Mutating a minibinder against a DUF1905 protein

The target was a DUF1905 domain-containing protein from Alphaproteobacteria.

Target sequence: MSDWVAFEGEIVAMEWGNSTYTVLPIPDEVIEDPALADARRVEVELNDHPFNMALTKAPPIEQIFVYTGKDVLAQAGIAPGDQIDVRMRLADPDQVDLPDDVARALIAAGLLEDWEALSPGKRRGLLHGVQSAKRAETRAKRIAKLIEALAT

Starting binder sequence: SFRRFFERILERLERFLGGDQIEFFLNMMDDLDDYYERFGGRSRRRRRLEEEIREAFFRAYNMLIDLVDPDDADEFTDVLFDAMLELLRFINR

Predicted structure:
């Protein structure tokens, strides 16, 4: 049973290679909590906004952190320097969020069961191409490629 | 060139990745190449390309780290972020 571990955190600037990254450092006592032992991915709520994120290490800071890039900050309505209420727990390794438009395409093609039979890693890989598309036309083409790949 | 540089990055990462993950990097390369063609020559727009590179590599980490053999996780992480830093240096020349 995975329990939530809660703390107050702050989005901080991490200087790395002449660039600035916004991150949420995780206190050592939280990382060492038995509920999060050996976690590589967490379900995390930032001021009650839910995310699924990998725990990250990088040379400029000693703490393990989650990367809070522009999309995360916008979705949670937070900014660097804000004090935020955080809670996190061990992520279900089988959980892969499925965007509504991809779900509709899978259902329309009769492939939802085939999709659910894929490993979580395969599902994440196929979805990344779709989710990284910046233009709706590109996104639609990548959804079509995803459907074609799964149908064969 | 930018594409050639990205292909070298992929060569370093491919030993950690299966075929689906390779396709992920090809899509990432296409997206970043489009940004480079639009923003990467010079001027103030380079900051946007830098931002997209940072976001792409952390998204790649977030997506891929669970797929890498746990024994390779630290090496994969180092190689991936070293590649990000190299690419950021490349575009600022």
């Amino acid at each position: 049973m995975s329990d939530w571990v809660a703390f107050e955190g702050e989005i901080v600037a991490m200087e790395w290679g002449n660039s600035t990254y916004t991150v949420l450092p995780i206190p050592d006592e939280v990382i060492e909590d038995p509920a999060l032992a050996d976690a590589r991915r967490v379900e995390v709520e930032l001021n009650d906004h839910p995310f699924n994120m990998a725990l990250t290490k990088a040379p400029p800071i000693e703490q393990i952190f989650v990367y809070t890039g522009k999309d995360v900050l916008a979705q949670a309505g937070i900014a660097p320097g804000d004090q935020i209420d955080v809670r996190m727990r061990l992520a279900d390794p089988d959980q892969v969020d499925l965007p509504d438009d991809v779900a509709r395409a899978l259902i329309a093609a009769g492939l939802l069961e085939d999709w659910e039979a894929l490993s979580p890693g395969k599902r994440r890989g196929l979805l990344h191409g779709v989710q990284s598309a910046k233009r709706a036309e590109t996104r639609a083409k990548r959804i079509a490629k995803l459907i074609e790949a799964l149908a064969t | 060139s930018f594409r050639r540089f990205f292909e070298r990055i992929l060569e370093r990462l491919e030993r950690f990745l299966g075929g689906d993950q390779i396709e992920f990097f090809l899509n990432m390369m296409d997206d970043l190449d489009d940004y480079y063609e639009r923003f990467g020559g010079r001027s103030r727009r380079r900051r946007r390309l830098e931002e997209e590179i940072r976001e792409a590599f952390f998204r790649a980490y977030n997506m891929l780290i669970d797929l890498v053999d746990p024994d390779d996780a630290d090496e994969f992480t180092d190689v991936l972020f070293d590649a990000m830093l190299e690419l950021l240096r490349f575009i600022n020349r």

All structures and outcomes here came from comparing computed predictions of the complex, and none was measured.

The first step made three mutations in the starting binder, the initial reference: Y to N at position 61, P to A at position 70 and T to F at position 77. The predicted outcome for binding was a steep decline. Y61, in the binder's third helix, had rested against target A54 and T56 and hydrogen bonded to the backbone of L55. In the variant the binder shifted, with N61 bonding to target S132 and F77, in the fourth helix, lying against target H128, G129, S132 and R142. Position 70 lost a faint contact with target R40. Losing the tyrosine may have removed an anchor, but no mutation was tested alone, and none was kept.

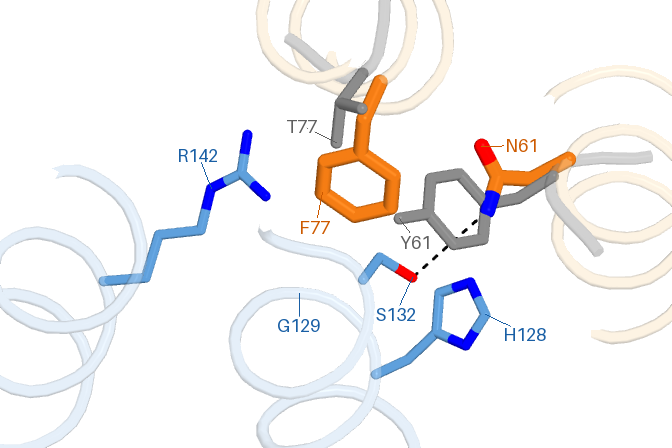
Y61N and T77F with the old binder laid onto the new pose, showing old side chains in gray, new ones in orange, and target H128, G129, S132 and R142 in blue. In every panel, a dashed line is a polar contact in that particular model; the discussion ignores those that don't recur across predictions.

Next came F to W at position 58, in the third helix. Compared with the reference, this variant was predicted to bind far more weakly. F58 had sat among the aromatic rings of target Y21, F65 and Y67, whereas tryptophan found no lasting contact and the binder moved. The larger double ring probably did not fit the space, and phenylalanine stayed.

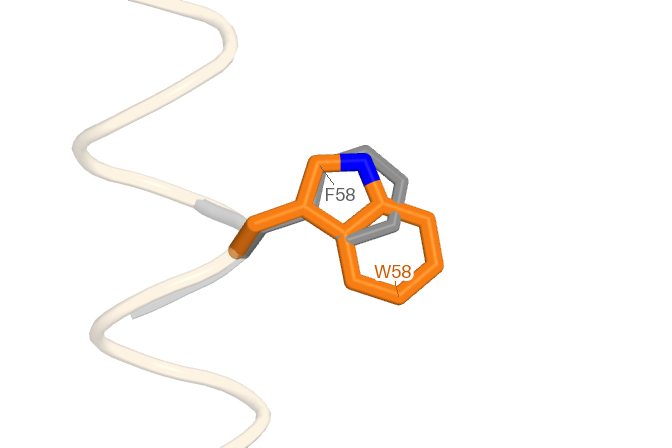
F58W with the old binder laid onto the new pose, and no target residue near enough to draw.

With L to E at position 67, late in the third helix, predicted affinity came out about even. Leucine had leaned on target G121. Glutamate did too, adding hydrogen bonds to that residue's backbone and to target S119, so this spot seemed to accept a polar group. Losses elsewhere, including the salt bridge from binder D31 to target R142, may have offset the new bonds. The reference was unchanged.

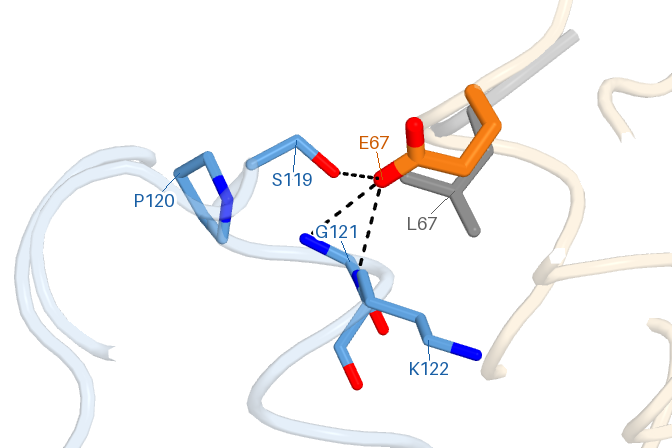
L67E beside target S119, P120, G121 and K122.

The fourth step combined N to V at position 62, I to L at position 65 and L to I at position 67, all in the third helix. Modelled binding fell sharply. N62 had hydrogen bonded to target R41 and the backbone of A54. Valine, whose side chain cannot make such bonds, ended up against target Y67 as the binder shifted. Position 65 lost its backbone bond to target R40, and I67 only grazed target G121. The missing asparagine was a plausible cause, though it was not isolated. All three were dropped.

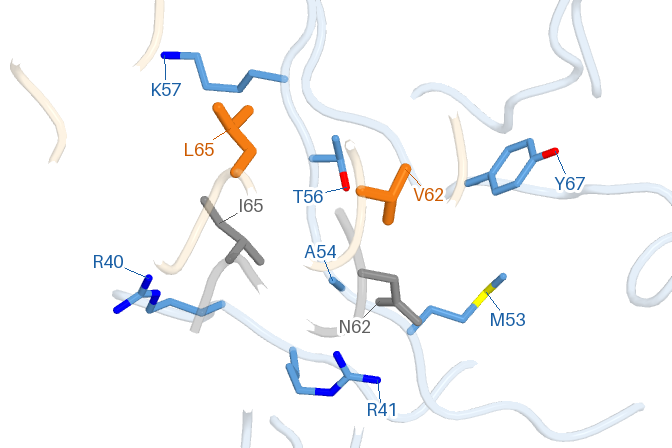
N62V and I65L with target R40, R41, M53, A54, T56, K57 and Y67.

A variant with Q to A at position 21, Y to K at position 35 and R to V at position 54 was expected to bind much more weakly than the reference. In the second helix, position 21 had no stable contact before or after, while position 35 lost its hold on target K134, where a second lysine could be repelled. In the third helix, V54 still met target Y21 but lacked arginine's reach and charge. These effects could not be separated, and the variant was discarded.

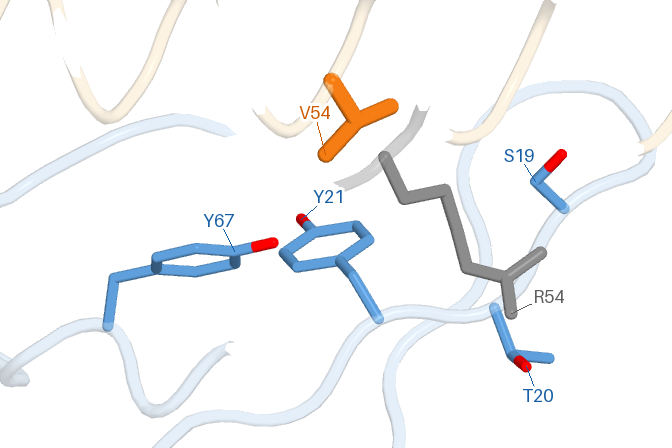
R54V with target S19, T20, Y21 and Y67.

For E to Q at position 51, in the third helix, computed affinity came out behind the reference. E51 had lain against target K70 and formed a salt bridge with it, while glutamine only brushed it. Since the two side chains are nearly the same size, the negative charge was probably what mattered. Glutamate stayed.

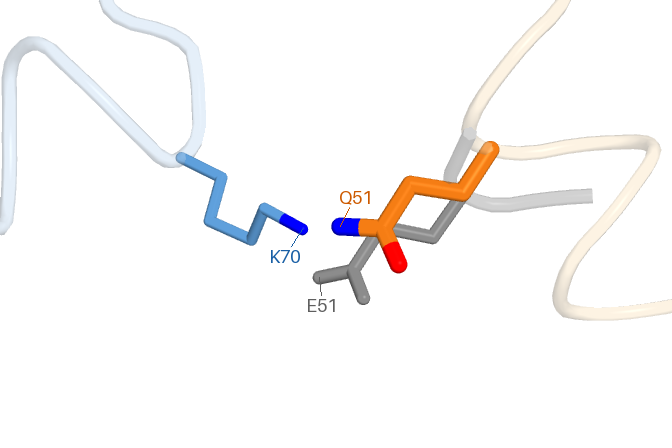
E51Q next to target K70.

The seventh step changed Q to L at position 21, and the predicted result was essentially no change. Neither side chain engaged the target steadily, so the added hydrophobic surface apparently had nothing to bury itself against. The mutation was not carried forward.

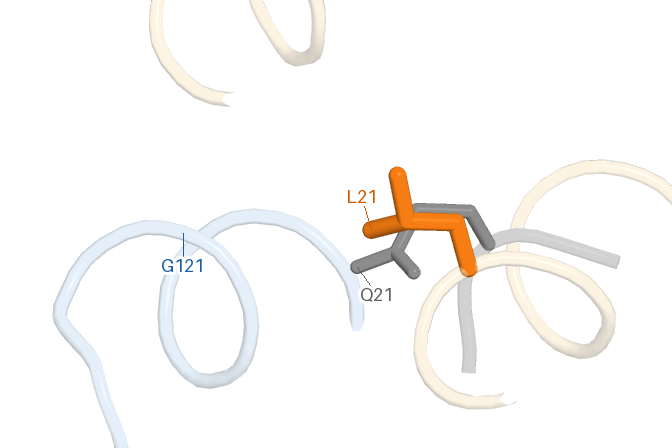
Q21L with target G121.

With R to M at position 54, the binder was modelled to bind far more weakly than the reference. Methionine preserved the contact with target Y21 and also touched S19, although binder E51 no longer rested against target K70. A long, uncharged chain was not enough, which suggested that arginine's charged tip contributed something. R54 stayed.

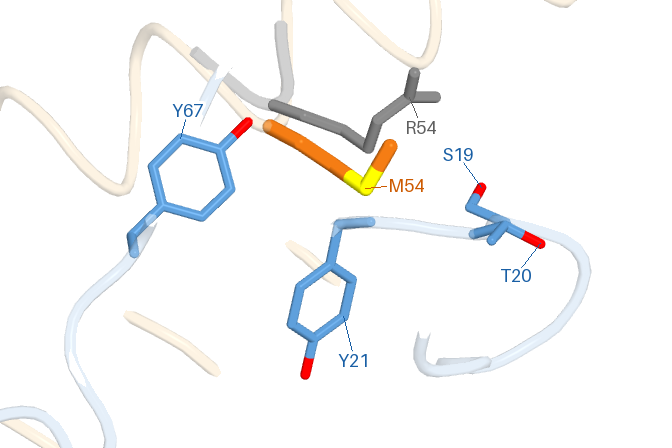
R54M with target S19, T20, Y21 and Y67.

The ninth step brought together R to K at position 54, R to L at position 59 and L to F at position 88. Predicted affinity was about level with the reference. K54 stayed against target Y21 and hydrogen bonded to S19 and the backbone of T20. L59, also in the third helix, kept contact with target H128 while removing a positive charge near target K134. Position 88, in the fourth helix, remained at the fringe of target Y21. Lysine may have stood in for arginine, though the other mutations could have masked a cost. None was adopted.

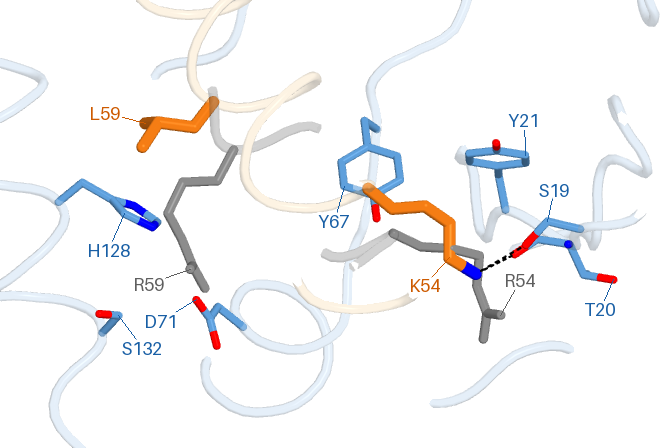
R54K and R59L with target S19, T20, Y21, Y67, D71, H128 and S132.

Then came R to E at position 54, and the outcome was a large decline in predicted binding. Glutamate still met target Y21 and hydrogen bonded to S19. Binder E51 lost its close fit against target K70, but that had also happened in the lysine variant with no net penalty. The contacts therefore explained little. The simplest inference was a preference for positive charge, since the valine, methionine and glutamate variants all fared badly and the lysine variant did not. Arginine was retained.

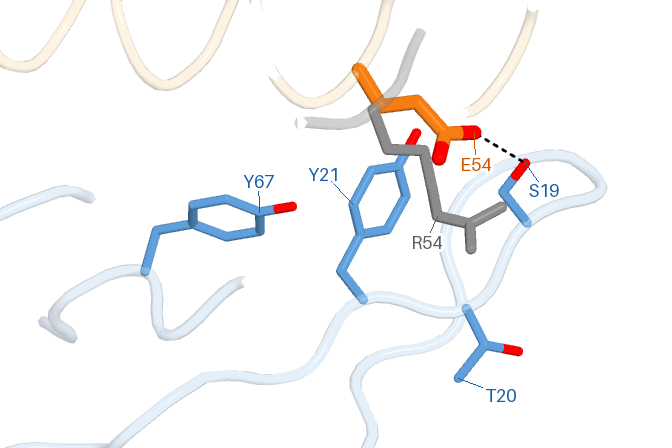
R54E with target S19, T20, Y21 and Y67.

The next variant carried F to V at position 24, M to I at position 63 and L to E at position 67, and it was predicted to bind more tightly than the reference. Position 24, in the second helix, moved from target H128 to G125. In the third helix, M63 had spanned target R124, G125 and H128, whereas I63 settled on G125, and E67 just skimmed target G121. Binder E23 gained a salt bridge to target K122, while binder D31 lost its bridge to target R142. Compact side chains may suit a target helix whose glycines allow a close approach. The mutation at 67 had been neutral alone, hinting that the other two mattered, separately or in combination. This variant became the reference.

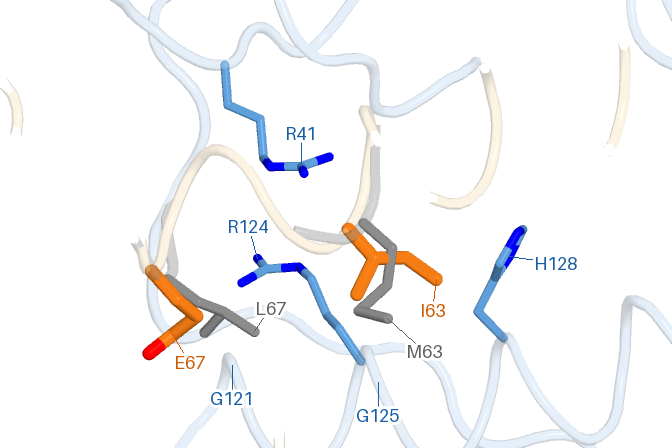
M63I and L67E with target R41, G121, R124, G125 and H128.

Set against this new reference, I to A at position 63 came out about even in computed affinity. Alanine touched target H128 in place of G125, and binder E55 eased away from target K70. Bulk at position 63 seemed dispensable, but isoleucine stayed.

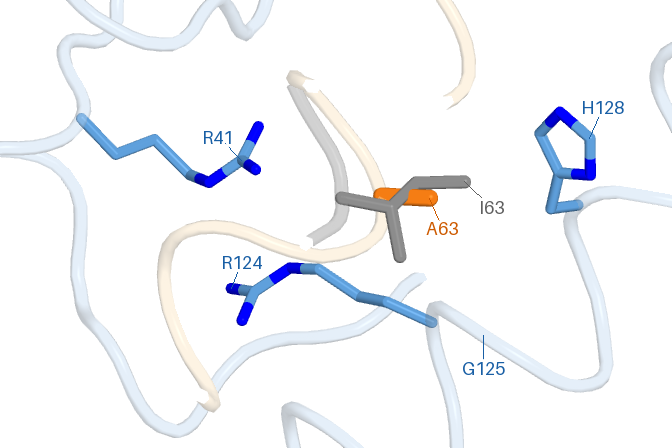
I63A with target R41, R124, G125 and H128.

The thirteenth step changed R to E at position 45, early in the third helix, with no real change in predicted binding. Neither residue made a lasting contact with the target, which probably explained why reversing a charge was harmless here but costly at position 54. The reference stood.

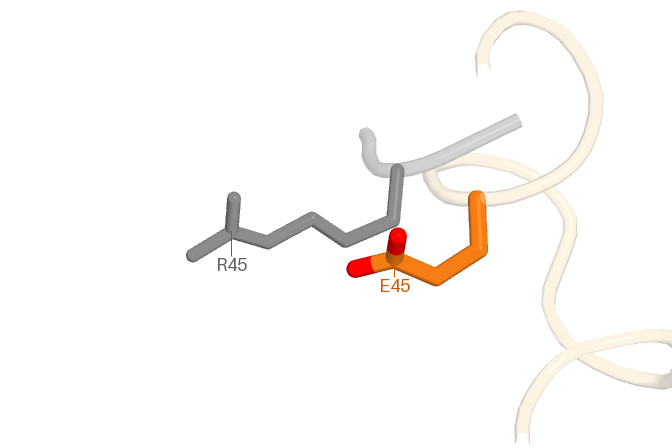
R45E, with no target residue near enough to draw.

With R to A at position 59, the variant was expected to bind more tightly than the reference. Arginine had pressed against target H128, and alanine hardly reached it, so the contacts did not account for the gain. One possibility was relief from crowding or repulsion, as R59 had been close to target K134 in the starting design. Leucine had also removed this charge without a net gain, but alongside other mutations. The alanine variant became the reference.

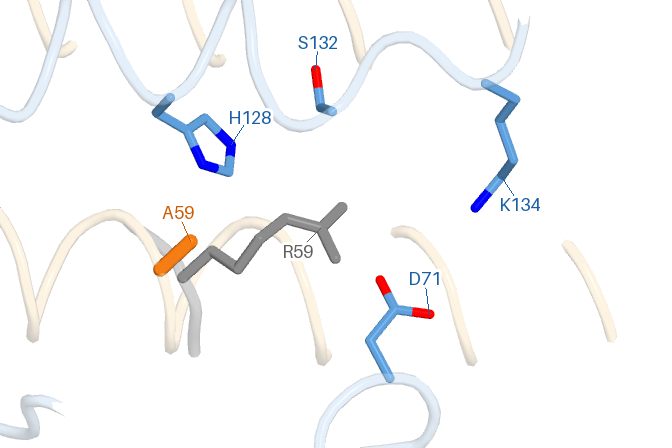
R59A with target D71, H128, S132 and K134.

For E to D at position 50, I to V at position 65 and P to A at position 70, modelled affinity roughly matched the reference. D50 formed a hydrogen bond to target S19, which E50 had only grazed, while binder R54 switched its bond from target S19 to the backbone of T20. V65 kept the bond to target R40, which used the binder's backbone, and position 70 stayed at the edge of that same arginine. The variant seemed mostly to trade similar contacts and was not kept.

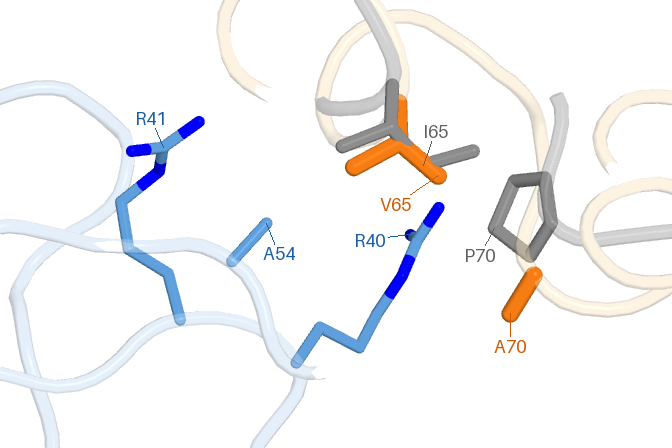
I65V and P70A with target R40, R41 and A54.

The best design was therefore the one from step fourteen, with F to V at position 24, R to A at position 59, M to I at position 63 and L to E at position 67. It was predicted to bind far better than the start, and its interface was modelled with confidence.

Final binder sequence: SFRRFFERILERLERFLGGDQIEVFLNMMDDLDDYYERFGGRSRRRRRLEEEIREAFFAAYNILIDEVDPDDADEFTDVLFDAMLELLRFINR

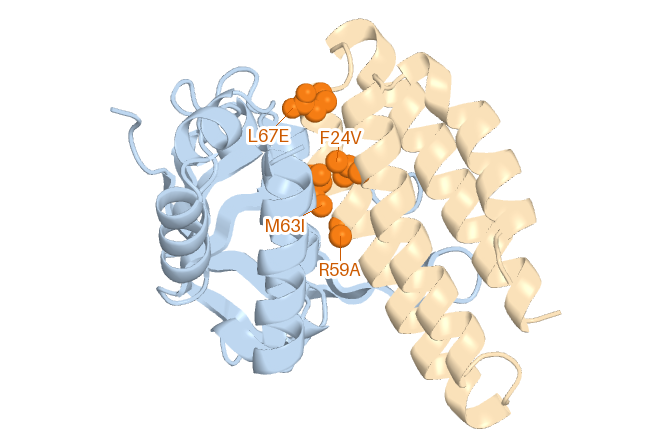
The whole final complex, with the target in pale blue, the binder in pale orange and side chains that differ from the start as orange spheres.

The predictions favored a binder whose third helix carried most of the interface. Single mutations supported phenylalanine at 58 against target Y21, F65 and Y67, a negative charge at 51 for target K70, and arginine, or perhaps lysine, at 54 beside target S19 and Y21. Combined mutations suggested keeping tyrosine at 61 along target A54 to T56 and asparagine at 62 for target R41 and A54. Other contacts in the final model were never tested directly: binder E55 met target Y67 and K70, binder D66 paired with target R41 and R124, binder D74 paired with target K57, and the binder's hydrophobic F81, M84 and L85 covered target W16.

Facing the target helix from G121 to H128, the predictions leaned toward compact side chains, namely alanine at 59, valine at 24 and isoleucine or alanine at 63, with glutamate tolerated at 67. They argued against a larger ring at 58, a neutral or acidic residue at 54, losing the charge at 51 and keeping arginine at 59.